# Nanobody design against Cmr5

The target is the CRISPR type III-B/RAMP module-associated protein Cmr5.

Target sequence: MEPYNLIKESIELYDRIYRSIISKLQDEKKVSNLESSLRARSREMPSLIQEIGLIGALSYCFSKGSEYEEIIKIIEGESNKDKIKEYAKKTDAGYSIYLYILLNAINHTKLLQVEINKPYEAIKQLSINLNKTRIIERMIFPYLLQIKRLCEASLRSGEEV

Starting nanobody, numbered sequentially along the chain: QVQLQESGGGLVQAGGSLRLSCTTSGLGNNVVNYSWFRQAPGEEREFVGAIFGLTGSTDYADSVKGRFTISRDNAKNTFYLQMNSLKTEDTAVYYCAARGYRTAGEPQPKTYWGQGTQVTVSS

The predicted pose of the binder on its target:
């Protein structure tokens, strides 16, 4: 396990999310719900993982988010241009993006390999590999804190004027 | 005081090329991205492309991919939009923008905009 690789991976993942979605939705007059939601999730989720564990956090994001498959297509370069603005209006889009962050973080540890497009199967894999799940939880914490710092520095909140 | 100023707009024939420049002041190099947007009369402002401060990666709207290129020169505090194979549909006011990281004393990151420069592509 290489600590520098995890931090580097988190920066590269954030860059992909930002350039594929956030940068295309810049509107000086209005903060998109997607931008605000992702910022909020990035601040809340590291603490939530400490409280209810990685499986609990994944299940939470899975239950709260919608349009996950379409969102990952956009991030991974198979974008549907007409749908980017639609997803930006949804208050639950940040949960789907954070689910994507978590699944990529898990894969970047190289202790388990989960399918990014099958979050339910990923949850099942973690549940039958509890020793690895505990290790993954500890390994990804710096990864998620780096994502939080980048979100706080670069994303807007709808609650601030 | 953050300021962005576009230059290089004008009239050009279809198939031609034009290079826009955006000079920045007051931002330094603590920038999330540098971007170009455009707005034709009666239409909403649309994304053209961006170059990202952290990685240097670029991204473009589908309508301009392969024809437009963004680059930057940090020493000159300037970024550019090279527009090739211009079409009449590219006629618009072009705006440069820069998104800074949040700084002390500011509650949120801000996007700063230039005043716009007209690009007109004649047939």

All structures and binding outcomes described here are computed predictions, and none comes from an experiment.

## CDR3 and the target's C-terminal helix

The first design makes the swap Tyr101Ile in CDR3, where the tyrosine rests against target Ala153 and Ser154. It comes out behind the starting nanobody in the prediction and is dropped. Ile101 reaches only Ala153, and binder Gln108 loses a hydrogen bond to the backbone of target Glu160. A short, branched side chain probably covers this helix end less well than a flat ring.

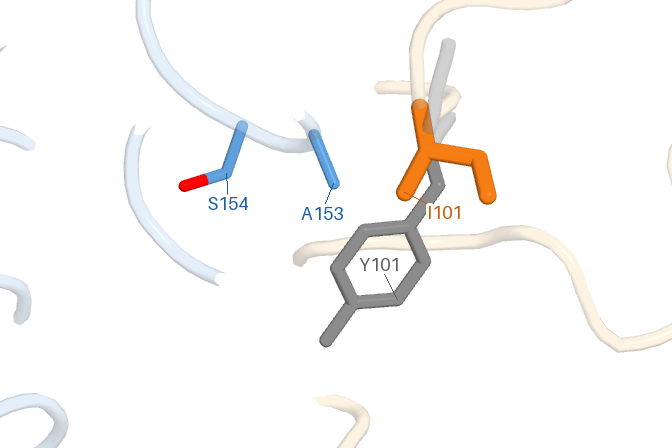
Tyr101Ile beside target Ala153 and Ser154, with the old side chain in gray, the new one in orange and target residues in blue. The close-ups each come from a single predicted structure, whose polar contacts are dashed; a bond that most other predictions lack is treated as absent in the text.

Tyr101Phe takes the hydroxyl off the same tyrosine. Predicted binding is essentially unchanged, so the starting nanobody remains the best design so far. Phe101 still lies against target Ala153 and Ser154, which suggests that the ring matters more than its hydroxyl. The bond from binder Gln108 to target Glu160 disappears here too, making it an unlikely explanation for the isoleucine result.

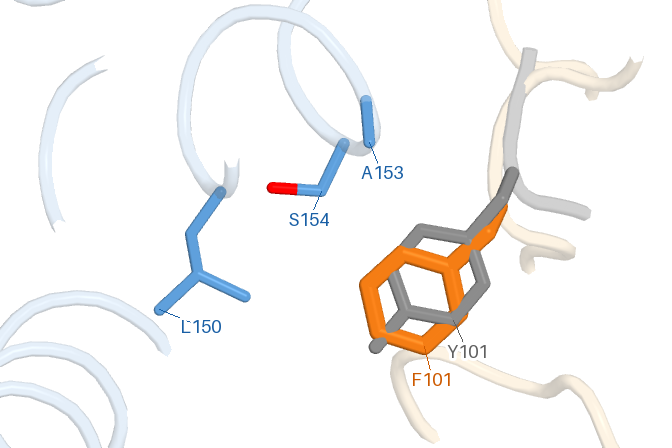
Tyr101Phe with target Leu150, Ala153 and Ser154.

The next design combines Thr55Asn, Arg99Ser, Tyr101Asp and Thr111Lys. Binder Thr55 hydrogen-bonds to target Asp15, Arg99 forms a salt bridge with target Glu35, Tyr101 covers the helix end, and Thr111 grazes target Gln26 and Glu28. The combination is predicted to be severely damaging and is discarded. No reliable binding pose emerges. Losing both the salt bridge and the ring is a plausible cause, but the swaps cannot be judged separately.

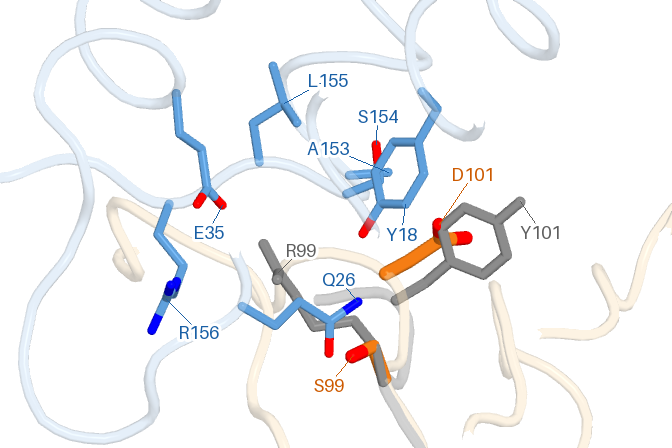
Arg99Ser and Tyr101Asp laid onto the earlier pose, near target Tyr18, Glu35, Ala153 and Ser154.

## The CDR loops around target Tyr18 and Arg19

Ser57Asp changes a CDR2 serine that only brushes target Asp15 and Arg19. The swap is predicted to be tolerated, with no real gain, and is not kept. Asp57 forms a salt bridge with Arg19, while binder Thr55 loses its hydrogen bond to Asp15. The new charge pair may be offset by that loss, or by placing one carboxylate near another.

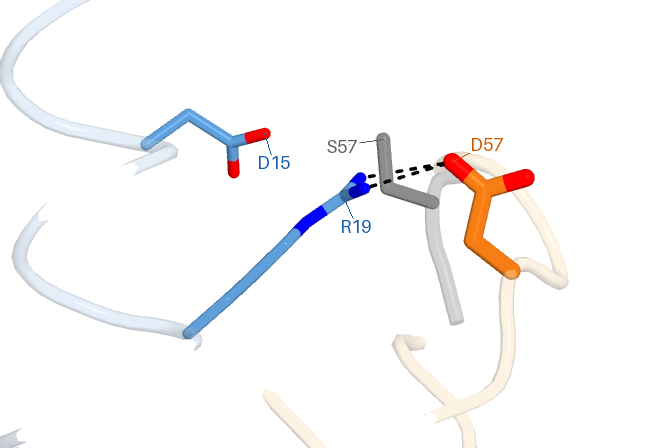
Ser57Asp with target Asp15 and Arg19.

Val32Ser, Ser57Leu, Gly100Met and Arg102His arrive together. Binder Val32 sits against target Tyr18 and Ser154, Ser57 lies near target Arg19, Gly100 has no consistent partner, and Arg102 hydrogen-bonds to the backbone of target Glu152 and Ala153. Predicted binding is reduced, and the set is dropped. The nanobody cannot be placed with confidence, so contacts do not reveal which swap is responsible.

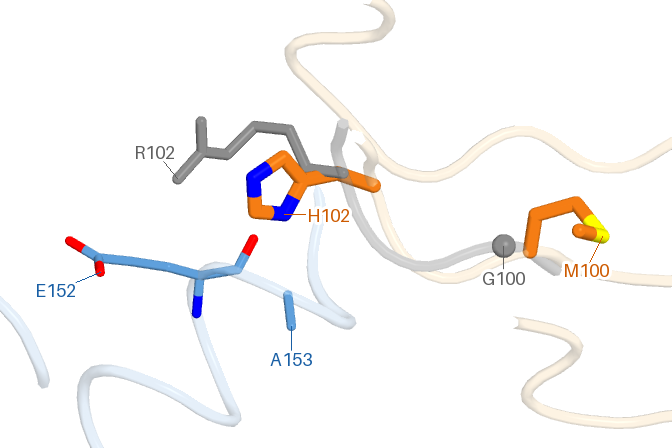
Arg102His and Gly100Met with target Glu152 and Ala153.

Phe52Met replaces a CDR2 ring that lies across target Tyr18, Arg19 and Ser23. This design comes out far ahead in the prediction and becomes the best design so far. Met52 contacts target Asp15, Tyr18 and Arg19, and binder Asn33 gains a hydrogen bond to target Ser23. Methionine is hydrophobic but flexible, so it probably follows the helix surface more comfortably than a rigid ring does.

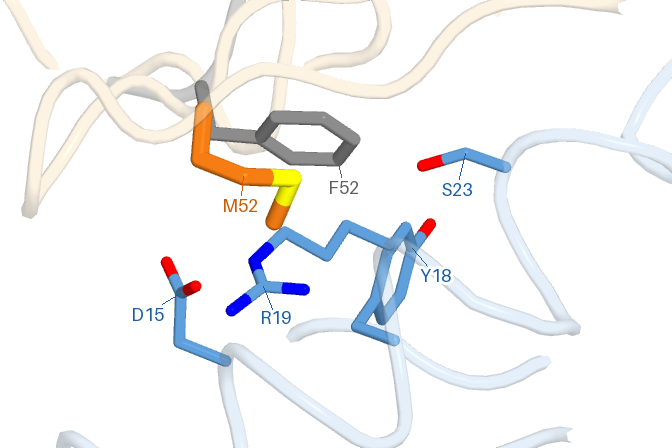
Phe52Met with target Asp15, Tyr18, Arg19 and Ser23.

With Met52 in place, Asn33Arg alters a CDR1 residue that hydrogen-bonds to target Ser23 and Gln26. The swap is predicted to be damaging and is set aside. Arg33 leans on target Tyr18 and Ser23 and makes a salt bridge with target Asp27, but the asparagine's hydrogen bonds vanish, as does one from binder Ser35 to Gln26. The added charge pair apparently does not repay the cost of fitting a long side chain here.

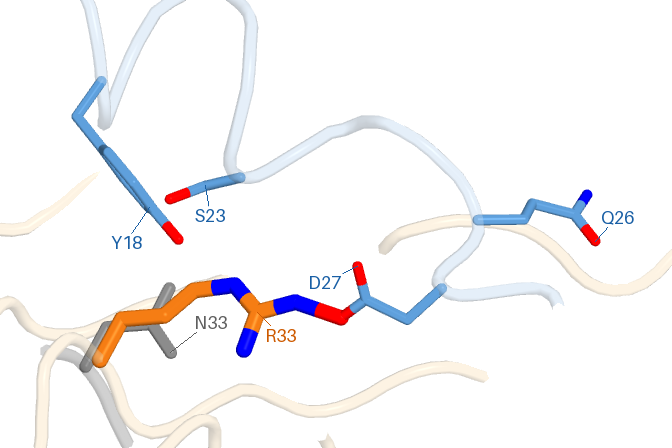
Asn33Arg with target Tyr18, Ser23, Gln26 and Asp27.

Arg99Met changes a CDR3 arginine that pairs with target Glu35, hydrogen-bonds to target Tyr18 and the Ser154 backbone, and lies against the similarly charged target Arg156. The design falls behind in the prediction, so Arg99 stays. Met99 merely touches target Gln26. The arginine's polar network seems to be worth more than any relief from repulsion by Arg156.

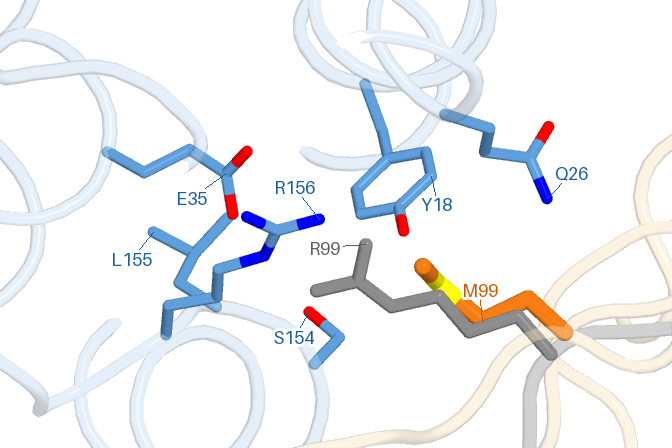
Arg99Met among target Tyr18, Gln26, Glu35, Ser154 and Arg156.

Ala50His acts on a CDR2 alanine in marginal contact with target Ser23. Predicted binding is sharply reduced, and alanine is retained. His50 meets target Arg19 and hydrogen-bonds to Ser23, while binder Asn33 loses its bond to Ser23 and binder Asp59 no longer packs against Arg19. The ring probably crowds its neighbours in a space better suited to a methyl group.

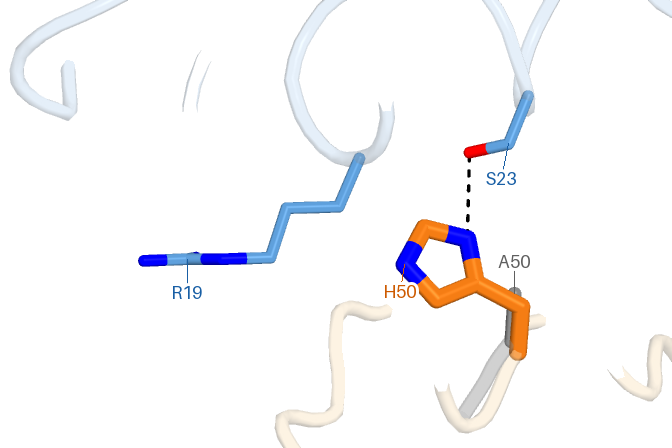
Ala50His with target Arg19 and Ser23.

## CDR3 and CDR1 near target Gln26, Arg39 and Arg156

Gln108Asn shortens a CDR3 side chain that touches target Arg156, Ser157 and Glu160 and hydrogen-bonds to the Ser157 backbone. The swap is predicted to be advantageous and joins Met52 in the best design so far. Asn108 keeps the Arg156 contact and the Ser157 bond, and both it and the backbone of binder Pro107 now hydrogen-bond to target Arg39. The shorter amide may let the loop settle where that arginine can donate to it.

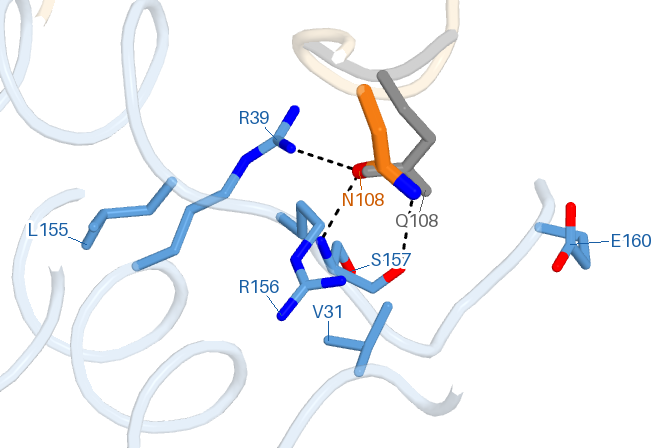
Gln108Asn with target Arg39, Arg156, Ser157 and Glu160.

The following design carries Asn33Gly, Ser35Gly, Tyr101Phe and Thr111Ile. Beforehand, binder Asn33 bonds to target Ser23 and Gln26, Tyr101 covers target Ala153 and Ser154, and binder Ser35 and Thr111 just reach Gln26. Predicted binding is improved, and all four swaps are carried forward. Neither glycine holds a steady contact, Phe101 touches Ala153, and Ile111 nestles against target Gln26, Glu28 and Arg156. Binder Arg99 gains hydrogen bonds to target Gln26 and the Leu25 backbone. Isoleucine may pack against the carbon stems of these polar residues while the glycines make room for the target loop, though no single swap can take the credit.

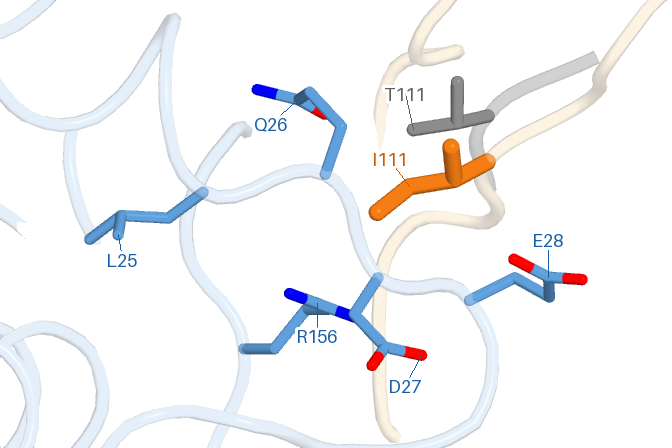
Thr111Ile with target Leu25, Gln26, Asp27, Glu28 and Arg156.

Phe101Tyr, Pro107Leu, Asn108Arg and Ile111Tyr all fall in CDR3. Binder Phe101 touches target Ala153, Pro107 and Asn108 bond to target Arg39, and Ile111 contacts target Gln26, Glu28 and Arg156. The design comes out far behind in the prediction and is not pursued. Its pose is uncertain. An arginine at 108 could be repelled by target Arg39 and Arg156, and removing the proline could loosen the loop, but neither effect is isolated.

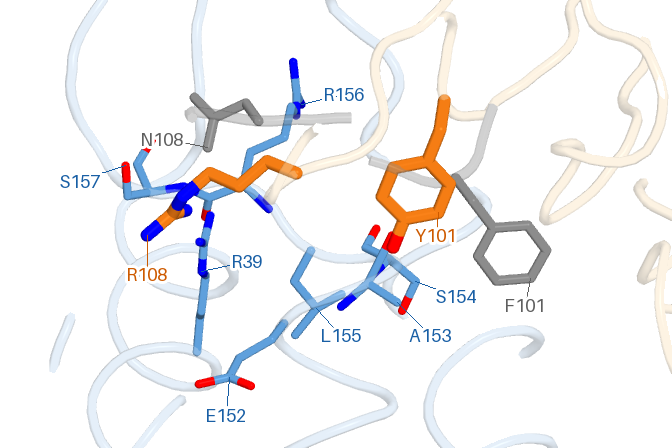
Asn108Arg and Phe101Tyr superimposed on the earlier pose, with target Arg39, Ala153, Ser154 and Arg156.

Another design joins Ser57Thr, Arg99Tyr, Arg102His and Pro107Lys. Binder Ser57 now bonds to target Asp15 and touches target Arg19, and Arg99 holds its network around target Tyr18 and Glu35. Binder Arg102 bonds to the helix-end backbone, and Pro107 to target Arg39. Predicted binding is greatly reduced, leaving the best design so far as it is. There is no dependable pose to inspect. Removing Arg99 probably contributes, given the Arg99Met result, although the other swaps may add to the loss.

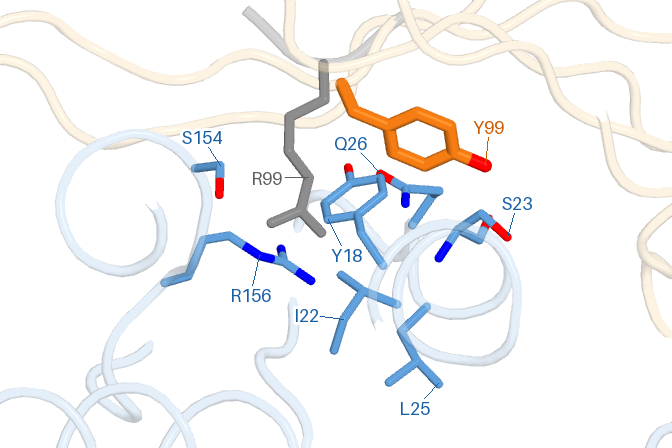
Arg99Tyr laid onto the earlier pose, among target Tyr18, Leu25, Gln26, Ser154 and Arg156.

Phe101Tyr alone returns the hydroxyl to the ring beside target Ala153. The design comes out about level in the prediction, and Phe101 stays. Tyr101 regains contact with target Ser154 without evident benefit. Either ring appears to serve, so the earlier four-swap gain more likely comes from the changes at binder positions 33, 35 or 111.

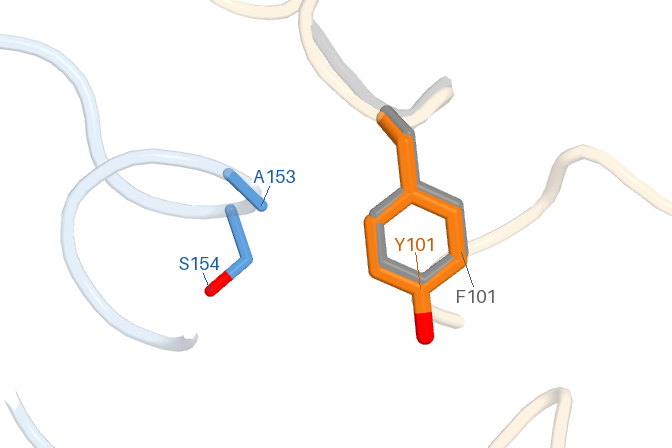
Phe101Tyr with target Ala153 and Ser154.

## CDR2 along the N-terminal helix, together with CDR3

Thr55Met replaces the CDR2 threonine that touches and hydrogen-bonds to target Asp15. Predicted binding is about unchanged, and the swap is not adopted. Met55 gives up the hydrogen bond and stretches along target Ile11, Glu12 and Asp15. Broader packing seems to balance the lost polar contact.

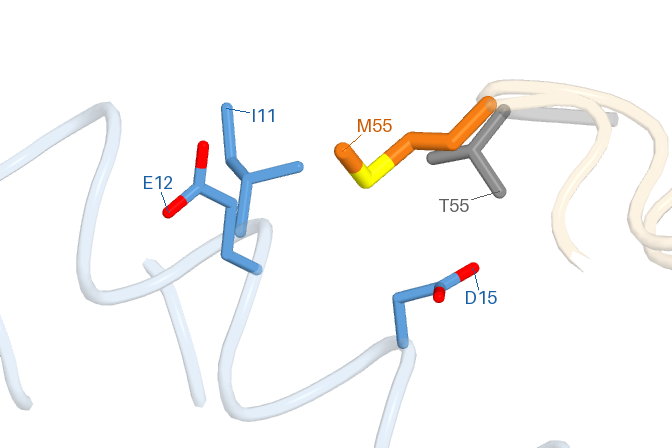
Thr55Met with target Ile11, Glu12 and Asp15.

Met52Phe, Asn108Gln and Ile111Thr restore starting residues, accompanied by Thr55Ser. Going in, binder Met52 lies on target Tyr18 and Arg19, Thr55 bonds to target Asp15, Asn108 bonds to target Arg39, and Ile111 meets target Gln26, Glu28 and Arg156. The set is predicted to be highly damaging and is dropped. Phe52 adds contact with target Ser23, and Ser55 keeps the Asp15 bond. Gln108 bonds to target Glu160 in place of Arg39, Thr111 trades its packing for a hydrogen bond to Gln26, and binder Ser57 loses hold of Asp15 and Arg19. The earlier single swaps at 52 and 108 suggest that reversing them explains at least part of the loss.

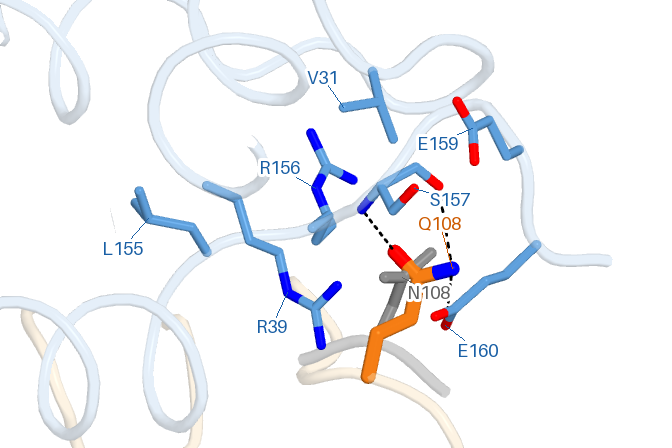
Asn108Gln with target Arg39, Arg156, Ser157 and Glu160.

Thr58Tyr, Asp59Trp, Arg99Val and Arg102His span both loops. Binder Thr58 skims target Arg19, while Asp59 rests on that arginine and forms a salt bridge with target Lys24. Binder Arg99 pairs with target Glu35, and Arg102 bonds to the backbone of target Glu152 and Ala153. The prediction puts this design far behind, and it is discarded. No trustworthy pose is found. Removing the charged partners of Lys24 and Glu35 is a plausible cause, but individual contributions remain unknown.

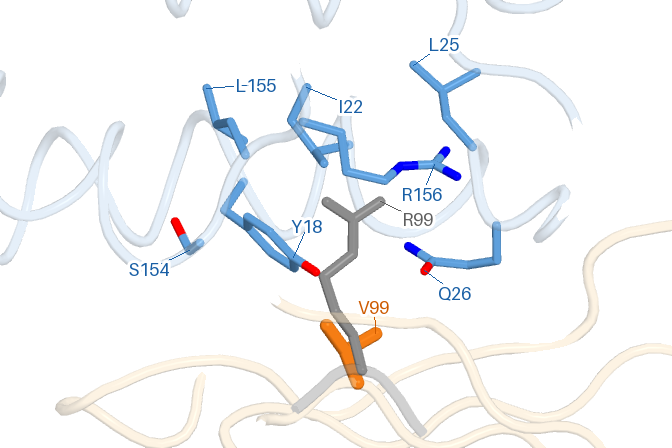
Arg99Val placed on the earlier pose, among target Tyr18, Ile22, Gln26, Ser154 and Arg156.

## The whole interface

The best design overall carries Asn33Gly, Ser35Gly, Phe52Met, Tyr101Phe, Gln108Asn and Thr111Ile. It comes out far ahead of the starting nanobody in the prediction, with a confidently modelled interface.

Final sequence: QVQLQESGGGLVQAGGSLRLSCTTSGLGNNVVGYGWFRQAPGEEREFVGAIMGLTGSTDYADSVKGRFTISRDNAKNTFYLQMNSLKTEDTAVYYCAARGFRTAGEPNPKIYWGQGTQVTVSS

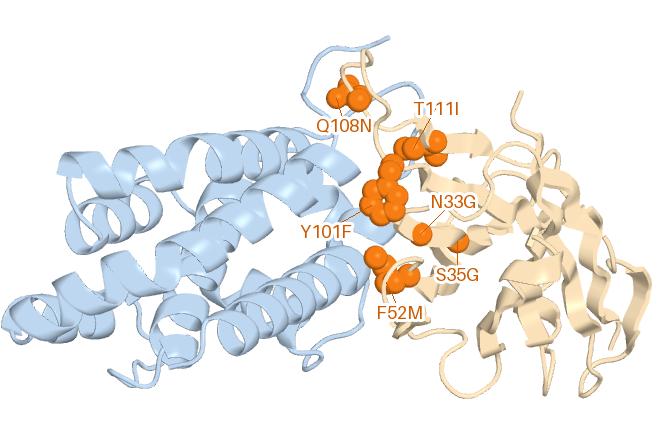
The final complex, with the target in pale blue, the binder in pale orange and side chains that differ from the start as orange spheres.

Along the target's N-terminal helix, the predictions favor flexible methionine at binder position 52, against target Tyr18 and Arg19, with a small residue at binder position 50. Binder position 55 accepts threonine or methionine, and 57 tolerates aspartate in the starting design. Binder Asp59 pairs with target Lys24, and framework residues Phe37, Glu44, Phe47 and Trp113 extend the interface, though none of these is tested alone.

In CDR3, the predictions favor arginine at 99 for target Glu35 and nearby hydrogen-bond partners, an aromatic ring at 101 over target Ala153, and a short amide at 108 facing target Arg39. Isoleucine at binder position 111 and glycines at 33 and 35 are supported as a group. Binder Arg102 seems worth keeping for its bonds to the target backbone, although it is only ever replaced alongside other residues.

The predictions argue against bulky side chains at binder positions 33 and 50, removing the charge at 99, and giving up the ring at 101. A new salt bridge or hydrogen bond does not by itself improve predicted binding to this surface, particularly when neighbouring contacts are lost as it forms.